# Substitutions in a minibinder against an Acidobacteriota cytoplasmic protein

The target is a cytoplasmic protein from an Acidobacteriota bacterium, or possibly one domain of it: MKACKALSLIQLVLLWSGAAFTQDPVKVDPQHYKVVLENTSVRVLRISYAPGAKSVMHQHPESIAIPLSDSKVRFHMAGGKSEENSMASESAIYSPAGTHSPENIGAGPVDAILVEFKSPKPGTATLPPARDNLT

The working design begins as this minibinder: SFINKVFKELKKKLPSSNPEEAYEQAQELVDEYEEKYGGKLSEREVEALKAAAGALAIVLEEKKKKKS

Here is the predicted structure of the unmutated complex.
Amino acid sequence: MKACKALSLIQLVLLWSGAAFTQDPVKVDPQHYKVVLENTSVRVLRISYAPGAKSVMHQHPESIAIPLSDSKVRFHMAGGKSEENSMASESAIYSPAGTHSPENIGAGPVDAILVEFKSPKPGTATLPPARDNLT
Amino acid sequence: SFINKVFKELKKKLPSSNPEEAYEQAQELVDEYEEKYGGKLSEREVEALKAAAGALAIVLEEKKKKKS
């Protein structure tokens, strides 16, 4: 007699579909994304990537990143597009909500704090974009 | 920018190893700098600075444990 799986085919399909579209980096890539502080307004992550490390595709809400080290990151996005950014320590970098798969293409580690905003409010589009004018 | 200036001062005067104290200290620093320089941070920017201060306190405490 063959042993039946604990999960039905329908349950497996639903789990697969949900994970593919709204994946939380803390759940899908916990070695690189750890929660360090959380309240009703924000979730704060510590981000750590060794040189050459990659993540899987995951989603962030609107956020502000604060690098703790200088690094260079390639962000892979849907449609096969990618962007390379140099991340300077002691800067604050605003990011709109988005989905990407980061890759550390630098020689040193990525080490950063990410402040994710939990509550979309009317007027969140008026939040000024983070720029290197912060330097 | 004003947020980055406040954050640099936060790093200089902190860190407290207590995240709750760091969180409150960040609010005090924001109030001080808004008054001194006449700038204003949005509610989201203030919350981000306060959360970053708490997270920094945690990170610094972790570094102390790794040095042992």
């Amino acid at each position: 007699m063959k042993a039946c799986k604990a999960l039905s085919l329908i349950q497996l399909v639903l789990l697969w579909s949900g994970a593919a579209f709204t994946q939380d980096p803390v759940k899908v890539d916990p070695q690189h994304y750890k929660v360090v502080l959380e309240n009703t307004s924000v979730r704060v992550l510590r981000i750590s990537y060794a040189p050459g490390a990659k993540s899987v595709m995951h989603q962030h809400p609107e956020s502000i990143a604060i690098p703790l080290s200088d690094s260079k990151v390639r962000f892979h996005m849907a449609g096969g597009k990618s962007e390379e950014n140099s991340m300077a320590s002691e800067s604050a970098i605003y990011s709109p909500a988005g989905t990407h798969s980061p890759e550390n293409i630098g020689a040193g580690p990525v080490d950063a704090i990410l402040v994710e905003f939990k509550s979309p409010k009317p007027g969140t589009a008026t939040l000024p974009p983070a720029r290197d004018n912060l330097t | 920018s004003f947020i980055n200036k406040v954050f640099k001062e936060l790093k200089k005067k902190l860190p407290s190893s207590n995240p709750e104290e760091a969180y409150e200290q960040a609010q005090e620093l924001v109030d001080e700098y808004e008054e001194k320089y006449g700038g204003k941070l949005s509610e989201r920017e203030v919350e981000a600075l306060k959360a970053a201060a708490g997270a920094l306190a945690i990170v610094l405490e972790e570094k102390k444990k790794k040095k042992s």

Nothing here is measured: every structure and outcome is a computer prediction.

1. What happens with S42N/E47D, when binder S42 grazes target L127, and binder E47 hydrogen-bonds to target N39 and rests against S41? Predicted binding is about the same, and the mutant is set aside. N42 brushes target P128, and the shorter D47 only skims target S41 and V42. The hydrogen bond may be dispensable, or new contacts elsewhere may compensate.

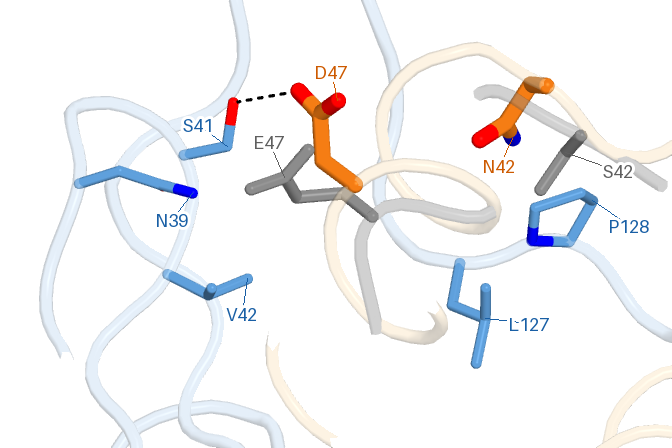
S42N/E47D near target N39, S41, V42, L127 and P128, with old side chains gray, new ones orange and target residues blue. Throughout, dashed lines are the polar contacts of just the one model drawn; a bond that most other predictions lack is treated as absent in the text.

2. How does I3M/K11E/E47Q/E62R fare? Binder I3 has no lasting contact, K11 grazes target E90, E47 bonds to target N39, and binder E62 brushes target R46. Predicted binding is far weaker, and the mutant is dropped. It cannot be placed reliably, so contacts offer no explanation, though K11E and E62R each risk bringing like charges together.

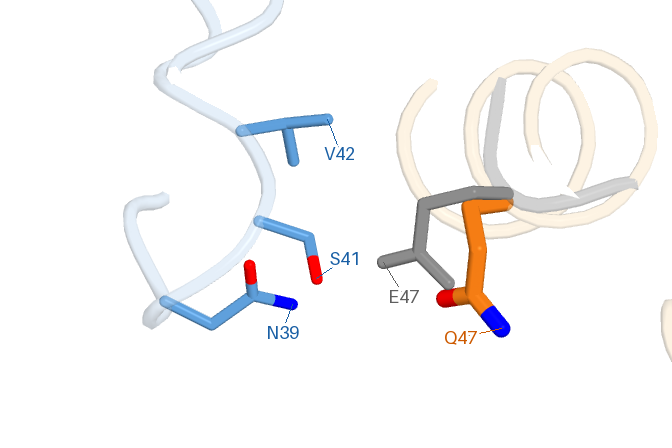
E47Q, overlaid on the working design's pose, beside target N39, S41 and V42.

3. What about K11L/A48D, where K11 lies near target E90 and A48 lightly meets target I64, V115 and F117? This is a far poorer predicted binder, with no dependable placement, and it is discarded. Burying aspartate among those hydrophobic residues would plausibly be costly, but its effect is not separated from that of K11L.

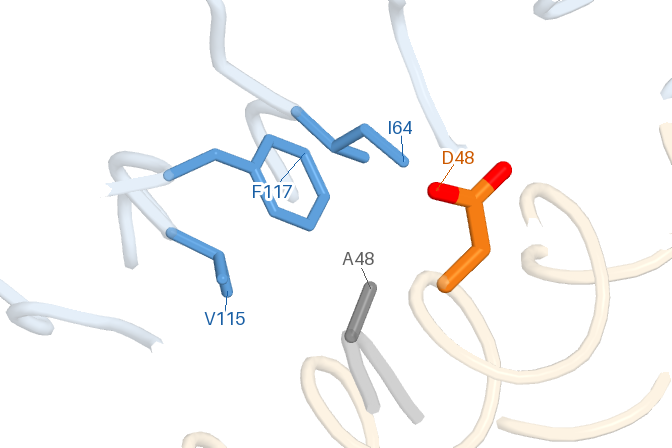
A48D, overlaid on the working design's pose, beside target I64, V115 and F117.

4. On the binder's third helix, A51 sits against target V115, G54 near target L37, and V59 and E62 by target R46; what does A51L/G54N/V59L/E62L do? It is expected to reduce affinity greatly and is not kept. The arrangement of the complex becomes uncertain. Larger side chains at 51 and 54 may hold the helix off the target's strands.

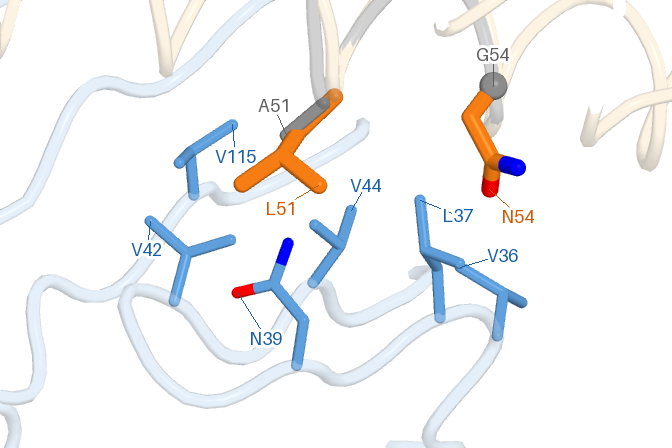
A51L/G54N, overlaid on the working design's pose, near target V36, L37, V44 and V115.

5. What follows from E47I/V59M, which replaces the binder's hydrogen-bond partner for target N39 and the valine lying against target R46? Predicted binding is stronger, and this becomes the working design. I47 meets target L127, while M59 keeps target R46 and also reaches I113. Added hydrophobic contact is a likely reason, although neither substitution can be credited alone.

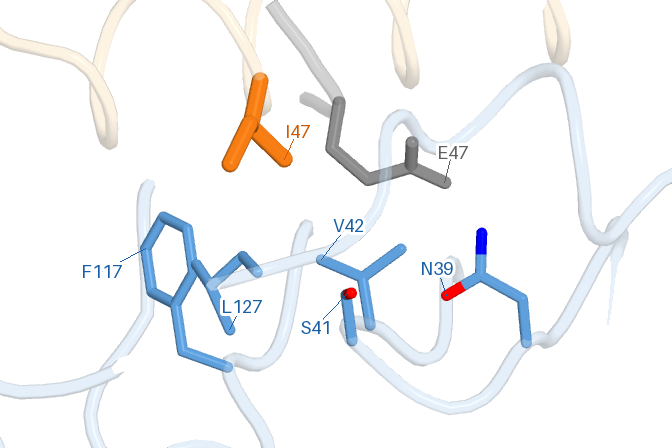
E47I among target N39, S41, V42, F117 and L127.

6. Where does I3F/K8R/K11R/R44K lead? On the first helix, I3 touches target A92 and both lysines touch target E90; on the third, R44 pairs with target E62 and lies against F117. The mutant is superior by the score, and all four substitutions carry forward. F3 spreads over target I66, S91 and A92, R8 and R11 form salt bridges with target E90, and R11 hydrogen-bonds to the backbone of target L68. K44 retains the arginine's partners, so the gain probably comes from the first helix.

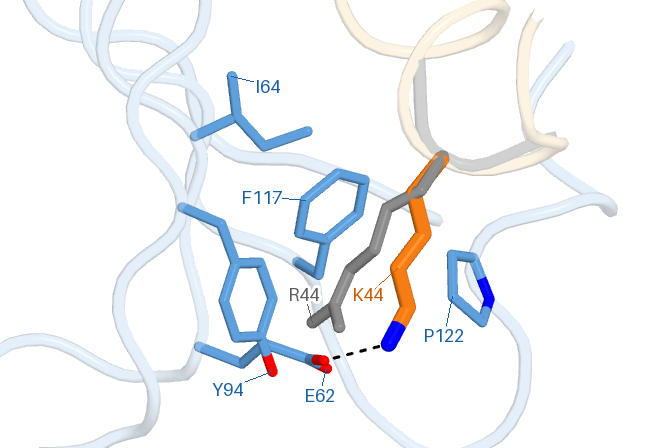
R44K, with the earlier binder overlaid on the new pose, near target E62, I64 and F117.

7. With F3 covering target I66, S91 and A92, and binder E61 making no regular contact, what should we expect of F3Y/E61K? It is far inferior by the score and is rejected. The binder shifts, Y3 holds only target A92, and F7 loses target L68. The added hydroxyl may be poorly accommodated near the nonpolar target I66, though the charge reversal could also contribute.

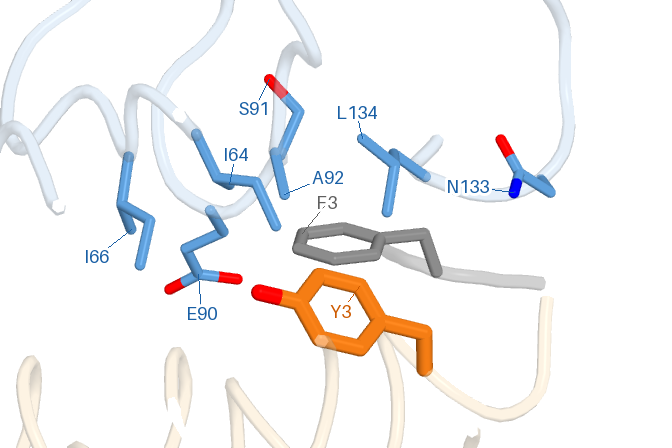
F3Y beside target I64, I66, E90, S91 and A92.

8. Does E43S/E45D matter, given that binder E43 has no settled partner and E45 only skims target I64? Predicted binding is weaker, so both glutamates stay. D45 gains a hydrogen bond to target Y94 and S43 remains unengaged, which leaves the loss unexplained.

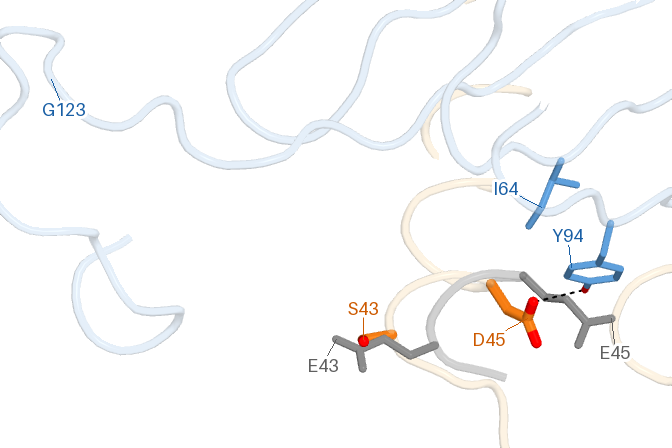
E43S/E45D with target I64, Y94 and G123.

9. R11 engages target L68 and E90, and A55 rests on target I113; how does R11Q/A55G compare? It is a poorer predicted binder and goes no further. Both new residues make only glancing contact, and the binder shifts, with F3, F7 and A48 losing target I66, L68 and V115 respectively. Glycine removes a packing methyl group and tends to loosen helices, which may matter alongside the change at 11.

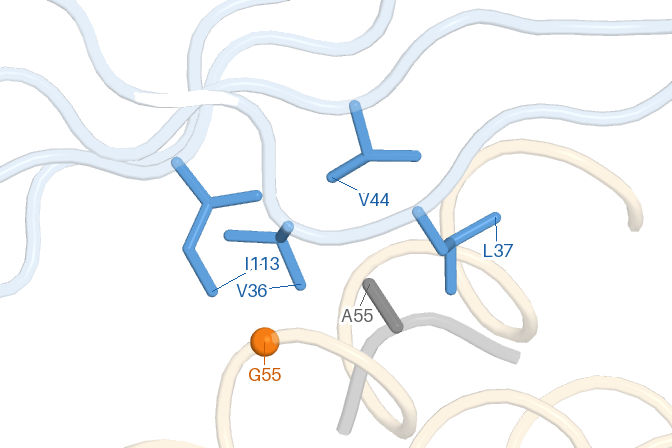
A55G facing target V36, L37, V44 and I113.

10. What comes of N4S/Y33L/V46K, when N4 brushes target S89, E90 and S91, and binder Y33 and V46 have no consistent contacts? It is expected to enhance affinity and becomes the working design. S4 hydrogen-bonds to the backbone of target E90, and binder A52 takes over target I113 from A55. A short polar side chain may suit this target loop, although L33 and K46 could help indirectly.

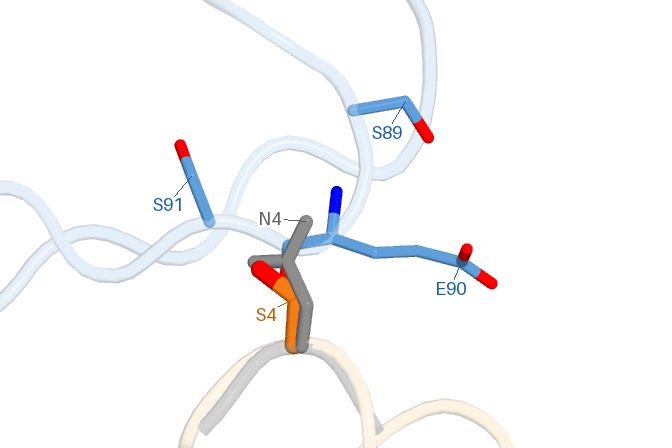
N4S beside target S89, E90 and S91.

11. And Q27E/I58V, where Q27 does not engage the target and I58 leans on target V36 and L37? This is a better predicted binder, and both substitutions are kept. E27 stays unengaged and V58 retains only target V36, but the binder resettles. A51 gains target V44, M59 gains target L68, and A55 trades target V36 for I113, which A52 releases. The smaller valine may let the helix seat more favorably.

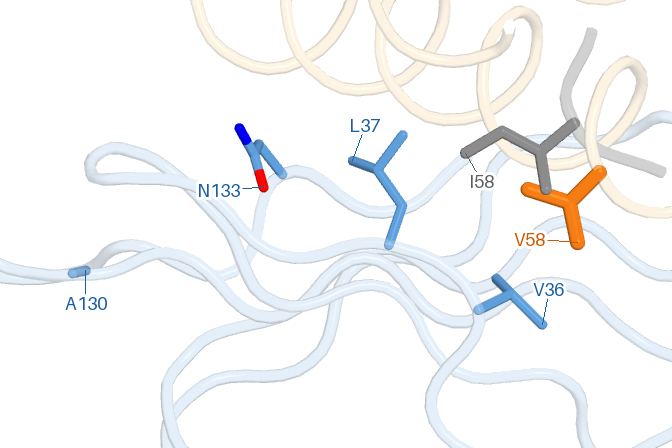
I58V with target V36, L37, A130 and N133.

12. How does the design respond to Y23M/K65E, with Y23 against target N39 and K65 lacking a target partner? Predicted binding is essentially unchanged, and the working design stands. Neither new residue holds the target, while the third helix swaps some contacts for others. The tyrosine's contact therefore seems to contribute little.

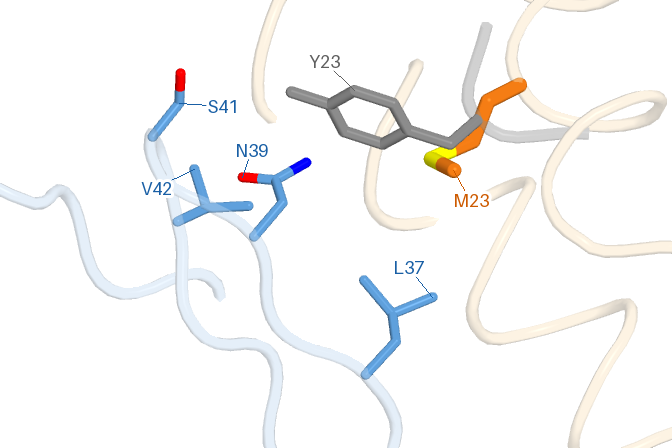
Y23M near target L37, N39, S41 and V42.

13. What does F3P/R11Y do, given that F3 lies across target I66, S91 and A92 and R11 pairs with target E90? Predicted binding is far weaker, and neither substitution is adopted. P3 scarcely reaches target A92, and Y11 has no persistent contact. Proline removes the aromatic surface and may disturb the helix, though the salt bridge disappears too.

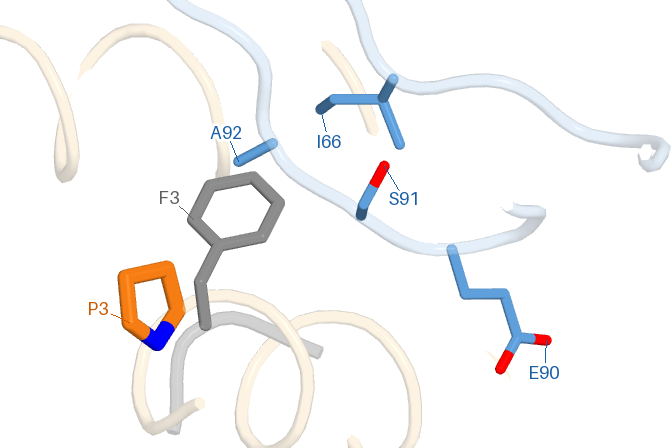
F3P beside target I66, E90, S91 and A92.

14. What if the mutant is R11Y/L56F, changing that same partner of target E90 and a leucine that grazes target I113? It is about level by the score and is not carried forward. Y11 again finds no partner, and F56 still only skims target I113. Unless F56 compensates, the R11 salt bridge is dispensable, which points to F3P as the main cause of the previous loss.

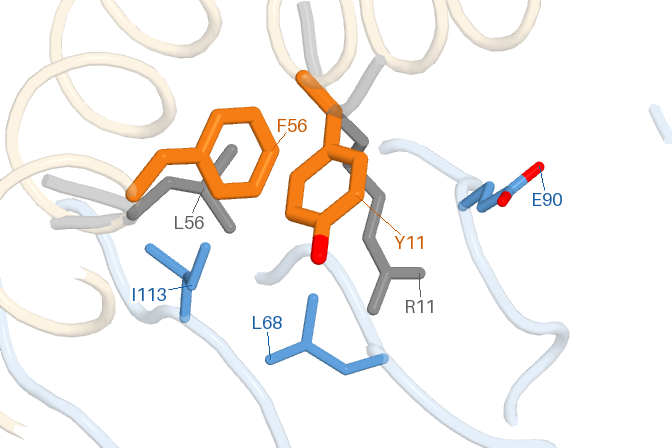
R11Y/L56F with target L68, E90 and I113.

15. How about F3L/S4R/F7Y? F3 covers target I66, S91 and A92, S4 bonds to the backbone of target E90, and F7 lies against target I66, L68 and E90. The combination is expected to reduce affinity and is left behind. L3 keeps only target A92, while R4 and Y7 rest on target E90 alone. Uncovering the hydrophobic patch is a plausible cause, as is losing the backbone hydrogen bond.

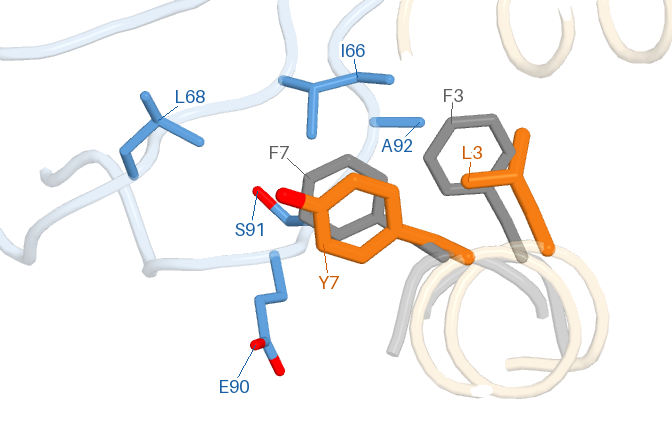
F3L/F7Y facing target I66, L68, E90, S91 and A92.

16. What is the effect of S17D/E35K/K44R/I47E, where S17 and E35 have no stable contacts, K44 pairs with target E62, and both K44 and I47 touch target F117? Predicted affinity hardly changes, so the working design stays. R44 keeps both partners, adds target K121 and bonds to the backbone of target S119, while E47 still meets target F117. Either basic residue seems to serve at 44, and isoleucine appears not to be essential at 47.

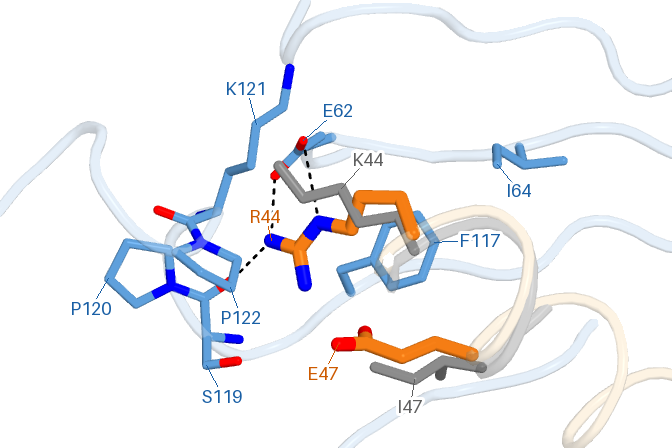
K44R/I47E near target E62, F117, S119 and K121.

The best design overall is mutant 11, a far better predicted binder than the start, with a confidently modelled interface. It carries I3F/N4S/K8R/K11R/Q27E/Y33L/R44K/V46K/E47I/I58V/V59M.

Its sequence is: SFFSKVFRELRKKLPSSNPEEAYEQAEELVDELEEKYGGKLSEKEKIALKAAAGALAVMLEEKKKKKS

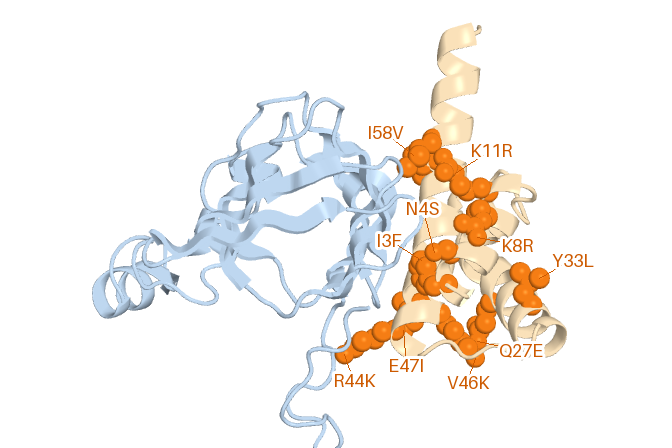
The final complex, with the target pale blue, the binder pale orange and side chains that differ from the start as orange spheres.

What, then, does this target want? On the binder's first helix, the predictions favor phenylalanines at 3 and 7, together covering target I66, L68 and A92. They also favor serine at 4 and arginines at 8 and 11 around target E90, though R11 appears replaceable.

On the third helix, they favor a basic residue at 44 for target E62, and alanines at 48, 51 and 55 against target V44, I64, I113 and V115. Valine at 58 meets target V36, and a flexible methionine at 59 spans target R46, L68 and I113. Position 47 is more tolerant.

Because the substitutions come in groups, the cautions are inferences. The predictions disfavor replacing either phenylalanine, even with tyrosine, and placing like charges opposite target E90 and R46. Along the closely fitted face of the third helix, they argue against a charge at 48, added bulk at 51 and 54, and glycine at 55.